The target is an RNA polymerase sigma-70 region 2 domain-containing protein from Micrococcales.

Target sequence: MSTDNEIIERSRESPGAFAEVFDRHARTVHRYAARRLDAGVADDVMSETFLVAFERRTAFDGSANALPWLLGIATNLIKKHAPLEARAWKGNFQC

Starting minibinder: EEDEEEEEEELALAYQLALELAEGVKRGGNEAAEEILAKVIEAYNADDKEELKEALKELFKLYYKYKKAKEKAKQ

Folding the sequences together gives this model.
Amino acid sequence: MSTDNEIIERSRESPGAFAEVFDRHARTVHRYAARRLDAGVADDVMSETFLVAFERRTAFDGSANALPWLLGIATNLIKKHAPLEARAWKGNFQC
Amino acid sequence: EEDEEEEEEELALAYQLALELAEGVKRGGNEAAEEILAKVIEAYNADDKEELKEALKELFKLYYKYKKAKEKAKQ
């Protein structure tokens, strides 16, 4: 079983290999976003997370587990969308 | 000039990833995959990086839903 680093390195020349990173972590990234955003927005954040990760795959730090890196990307994207607490509590009048 | 060569290489790599994802979903008979595949091919032929990136994001979402549905069906 290849580490995430090995897969990401392979994806630099064989981009289809990146699908393995997606297969391993997409559910976790999606759940992470869905706990903070509406379902439709969470889908967008998940997909954009992996687009950004693919674009930045040469800057990956070589860790055997890419999940922390992916969640860092997702966190930044979540901030671009409305905060989960504001959306999840629509009856809440505080911003 | 060097920046353009690198961007063309990255465009081709993104296209290859998109094809891989689309093939996986297409085998499931999902008509949305064919529509997105057409967008990928069109964007690549036009050297339109932004359109290709948008299509790739749609493919990630479609691929995710396909894999999740397939996992549920195995239960």

Nothing here is measured in a lab: the structures and all outcomes are computer predictions.

What happens when the binder takes E1S and L13E?

Predicted binding is stronger, and this pair of edits enters the baseline. Position 1, in a loop, has no lasting contact with the target either way. On helix 1, L13 rests against the target's P15. Glutamate keeps that contact, reaches F54 and forms a salt bridge with the target's R57, while the binder's E10 gives up its own bridge to that arginine. Combining packing and charge pairing in one side chain plausibly explains the gain, though the edits are not tested separately.

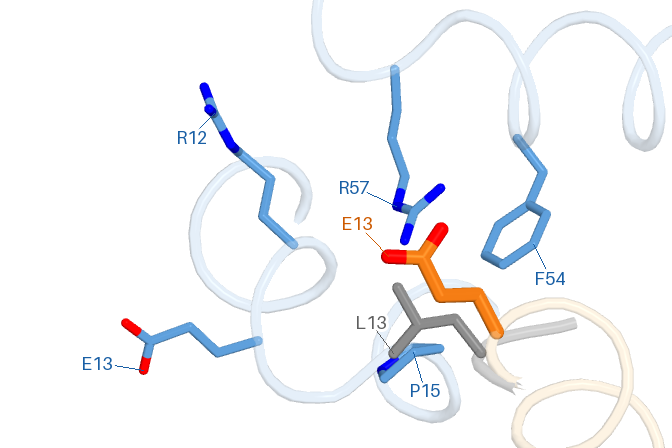
L13E near the target's P15, F54 and R57, with the old side chain gray, the new one orange and target residues blue. Throughout, dashed lines are the polar contacts of just the one model drawn; some don't hold up in repeat predictions, and the text doesn't count them.

How does the new baseline respond to Q16K and F60V?

The result is a predicted loss, so neither edit stays. Lysine at 16 lies against the target's P15, as glutamine does. On helix 3, F60 sits in a largely hydrophobic patch formed by the target's F22, S47, F50 and L51. Valine reaches only F22 and S47, and the binder's K57 loses its packing against the target's S47 and E48. Valine may be too small for this space.

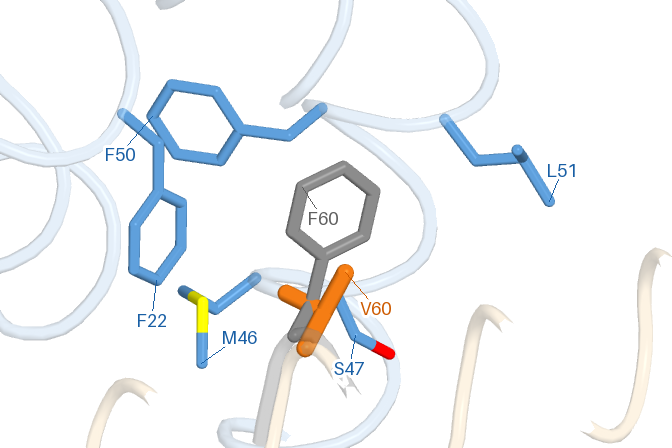
F60V among the target's F22, M46, S47, F50 and L51.

And if F60V is paired with A14E?

Predicted binding is weaker, and the baseline stands. Valine again reaches only the target's F22 and S47. A14 only grazes the target's F54, whereas glutamate leans on it but brings a negative charge close to the target's E55. That repulsion could contribute, although two losses sharing F60V cast suspicion on the valine.

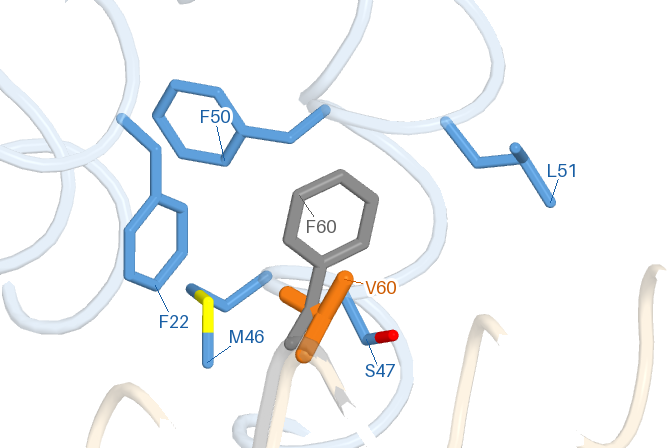
F60V, from the variant with A14E, beside the target's F22, S47, F50 and L51.

What does K53R do?

Predicted binding is essentially unchanged, and lysine stays. On helix 3, K53 lies against the target's L51 and forms a salt bridge with E55. Arginine does both and adds some packing against E55. Either long, positive side chain seems able to do the job.

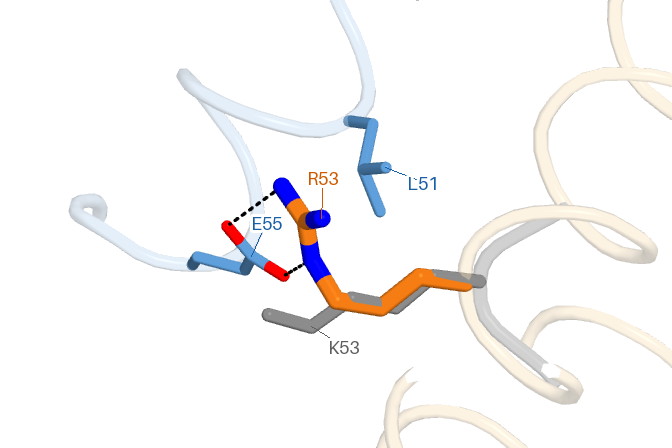
K53R next to the target's L51 and E55.

What comes of L17D on helix 1?

It brings a large predicted loss and is dropped. L17 nestles against the target's G16, F18, A19 and F54. With aspartate, the binder cannot be placed reliably, so its new contacts are unknown. A likely reason is that this nonpolar surface would strip water from the carboxylate without offering a positive partner.

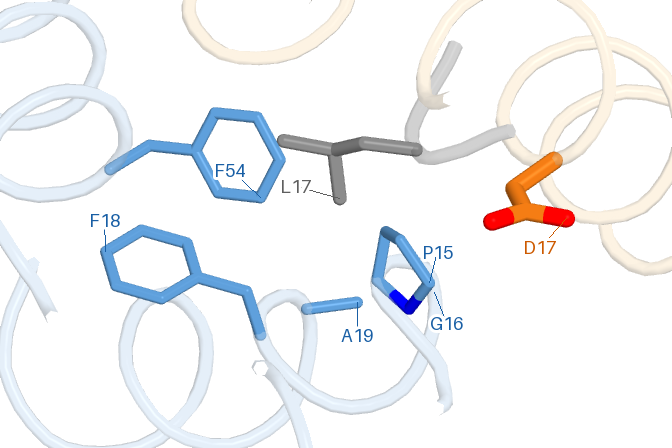
L17D laid onto the baseline's pose, near the target's G16, F18, A19 and F54.

How do E13I and Y63D fare together?

They weaken predicted binding and are set aside. Isoleucine at 13 keeps the packing against the target's P15 and F54 but cannot form the salt bridge with R57. On helix 3, Y63 touches the target's F22 and D23 and hydrogen-bonds to D23. Aspartate still touches F22, but trades that bond for a like charge near D23. Each edit removes a polar pairing, so either or both could be responsible.

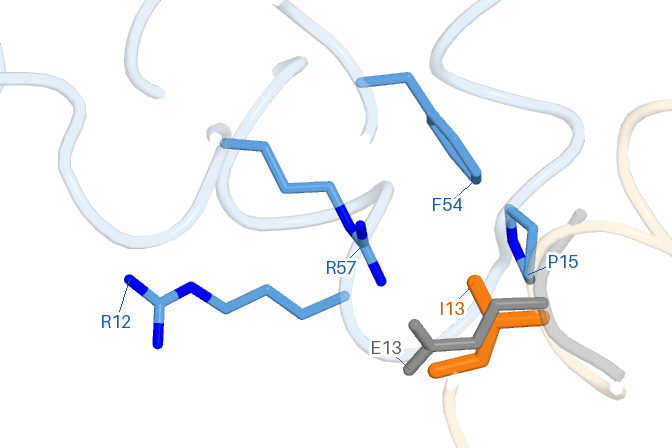
E13I beside the target's P15, F54 and R57.

What about L56K with K61H?

Predicted binding is much weaker, so the baseline holds. Lysine at 56 settles against the target's L51, which leucine only brushes. K61 lies along the target's D43 and S47 and forms a salt bridge with D44, while histidine touches and hydrogen-bonds only to D43. The binder's K53 also loses its bridge to the target's E55, and the binder's L17 its contact with A19. A shorter, mostly neutral histidine probably suits this acidic patch poorly, but the lysine added at 56 may share the blame.

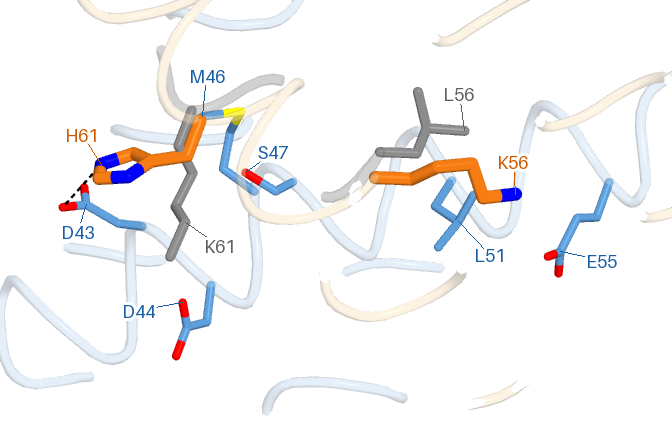
K61H and L56K near the target's D43, D44, S47, L51 and E55.

Where do L17F and F60W lead?

They lead to a large predicted loss, and both are discarded. Phenylalanine at 17 keeps leucine's neighbours and adds the target's P15. Tryptophan at 60 gains the target's F18 and F54 but leaves L51. Meanwhile, the binder's E13 comes off the target's F54, and its K57 comes off S47. Both enlarged side chains now touch F18 and F54, so crowding is a reasonable guess. Touching more residues need not mean fitting better.

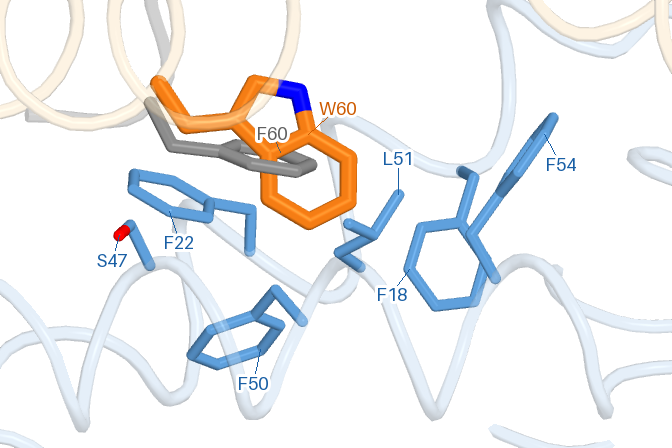
F60W among the target's F18, F22, S47, F50, L51 and F54.

What is the effect of Y64F?

There is no real change in predicted binding, and tyrosine remains for now. Both rings, on helix 3, lie against the target's F22, A26, R27, H30 and M46. Since the edit removes only the hydroxyl, that group appears to contribute little.

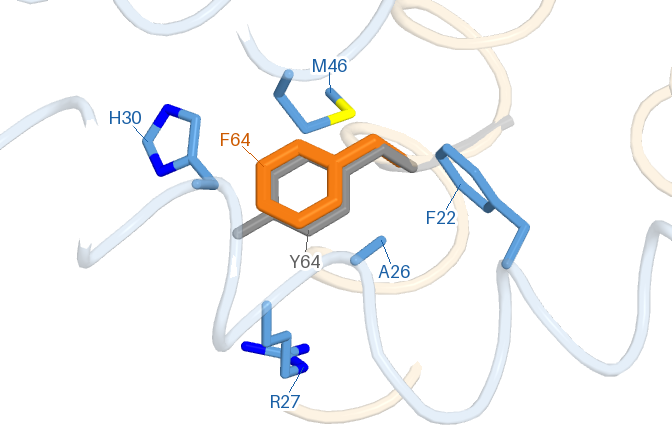
Y64F against the target's F22, A26, R27, H30 and M46.

How does F60I compare with the baseline?

Predicted binding holds about level, and phenylalanine stays. Isoleucine keeps the target's F22 and S47, loses F50 and L51, and picks up M46. Valine loses those same contacts, so their absence alone cannot explain the earlier losses. Isoleucine's extra carbon may let it compensate by reaching M46.

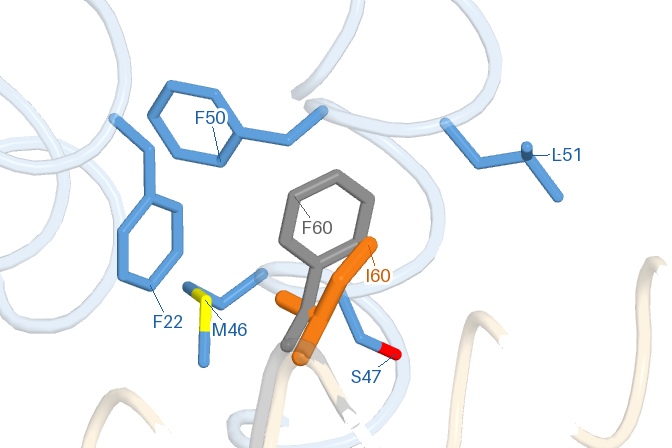
F60I near the target's F22, M46, S47, F50 and L51.

What follows from Q16F and K61A?

Predicted binding falls sharply, and the pair is left behind. Phenylalanine at 16 touches the target's P15, just as glutamine does. Alanine at 61 only skims the target's M46 and S47, giving up the packing on D43 and the salt bridge with D44. Both replacements of K61 lose that bridge and accompany large predicted losses, which suggests that the lysine matters, though neither is tested alone.

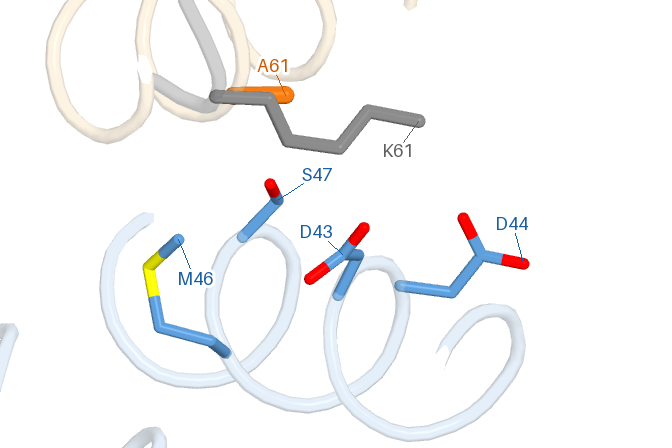
K61A beside the target's D43, D44, M46 and S47.

How do F60Y and Y64Q play out?

The predicted loss is large, and the baseline is retained. The original side chains both touch the target's F22, with F60 extending to F50 and L51, and Y64 to R27, H30 and M46. The variant has no dependable modelled position, so contacts cannot explain the result. A hydroxyl pushed into the hydrophobic patch at 60 could be costly, but its effect cannot be separated from the glutamine's.

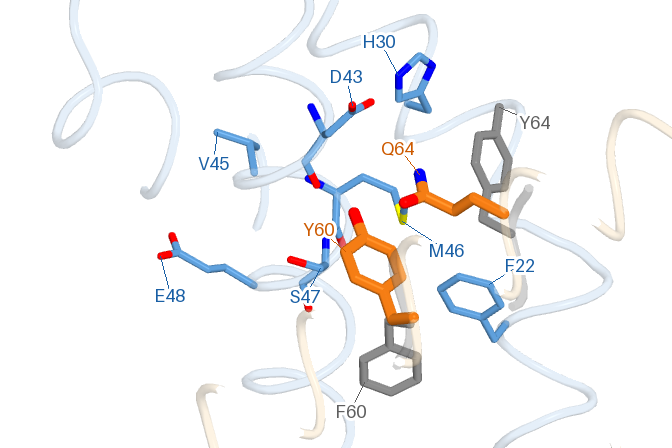
F60Y and Y64Q laid onto the baseline's pose, near the target's F22, H30, M46 and S47.

What does K67L change?

It gives a predicted gain and joins the baseline. In the preceding baseline, K67 on helix 3 makes only glancing contact with the target's D23. Leucine sits against both F22 and D23, although the binder's Y63 loses its packing on D23. Covering more of the F22 ring with a hydrophobic side chain seems to be worth more than a lysine loosely placed near an acid.

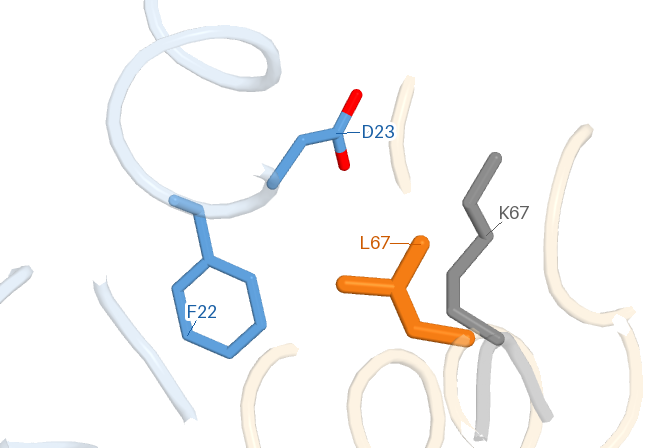
K67L beside the target's F22 and D23.

What happens when E20T and Y64E are added?

Predicted binding strengthens, and both edits are carried forward. Threonine at 20 touches the target's G16, as glutamate does. E64 loses tyrosine's contact with the target's A26 but keeps F22, R27, H30 and M46, and forms a salt bridge with R27. Contacts also appear from the binder's L21, K61 and L67 to the target's A19, D44 and R27, respectively. The bridge and wider packing may outweigh E64's nearness to the target's negative D43, though neither edit can take the credit alone.

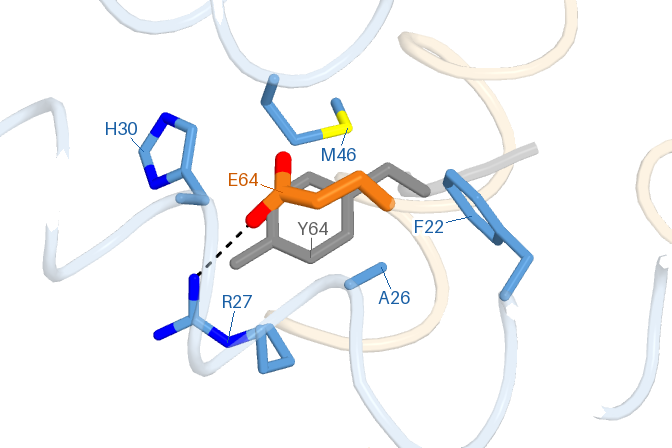
Y64E among the target's F22, A26, R27, H30 and M46.

How does this baseline take E13D and E64D?

Predicted binding weakens, so both glutamates stay. Each edit keeps the charge and shortens the side chain by one carbon. D13 still touches the target's P15 and F54 and bridges to R57. D64 keeps F22 and M46 but loses H30 and R27, salt bridge included. The binder's L67 also leaves R27, and its E71 loses a bridge to the target's R31. The contacts point to insufficient reach at 64, although aspartate's lower helix propensity could matter at both positions.

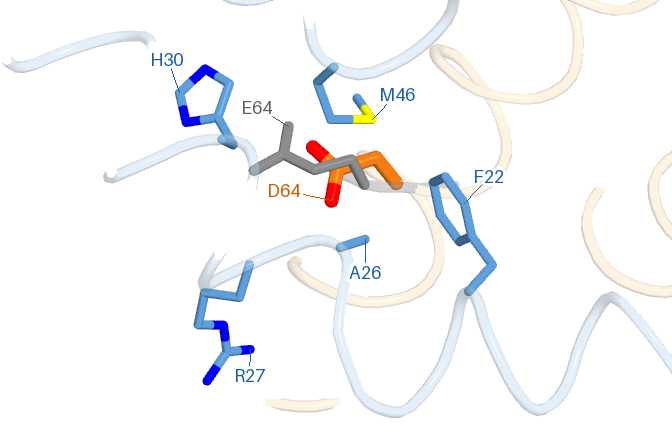
E64D near the target's F22, R27, H30 and M46.

What does K53R do in this setting?

Predicted binding stays much the same, and lysine is kept. Both side chains lie against the target's L51 and pair with E55, again suggesting that they are interchangeable here.

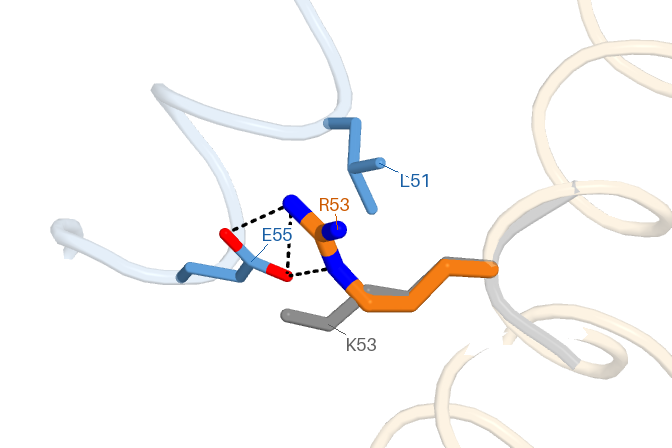
K53R alongside the target's L51 and E55.

Which design comes out best overall?

It is the baseline from round 14, carrying E1S, L13E, E20T, Y64E and K67L. Its modelled interface is confident, and its predicted binding is much stronger than the starting design's.

Final sequence: SEDEEEEEEELAEAYQLALTLAEGVKRGGNEAAEEILAKVIEAYNADDKEELKEALKELFKLYEKYLKAKEKAKQ

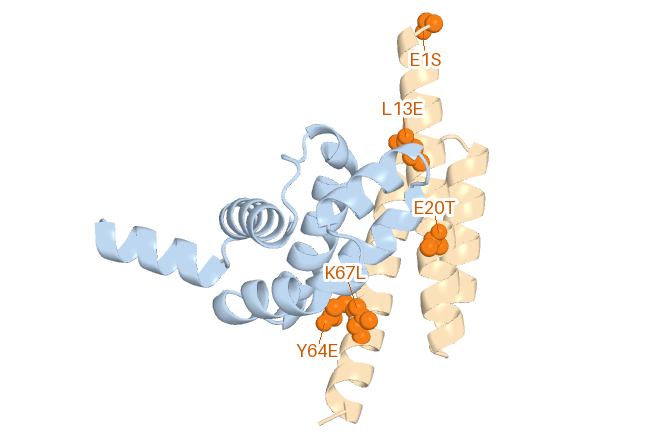
The final complex, with the target pale blue, the binder pale orange and side chains that differ from the start as orange spheres.

What does this target want from a binder?

The predictions favor a hydrophobic centre on helices 1 and 3, with leucine at binder position 17 against the target's F18, A19 and F54, phenylalanine or isoleucine at 60 beside the target's F22, and leucine at 67 against that same ring.

Around this centre, they favor side chains that both pack and make a polar pairing. Glutamates at binder positions 13 and 64 meet the target's R57 and R27, lysine at 61 meets D44, lysine or arginine at 53 meets E55, and tyrosine at 63 hydrogen-bonds to D23. Most of these preferences are inferred from paired edits.

The clearest thing to avoid is aspartate at 17. Less certainly, the predictions disfavor valine or tyrosine at 60, enlarging 17 and 60 together, removing the positive charge at 61, shortening the acid at 64, and placing acids at 14 or 63, close to the target's E55 and D23.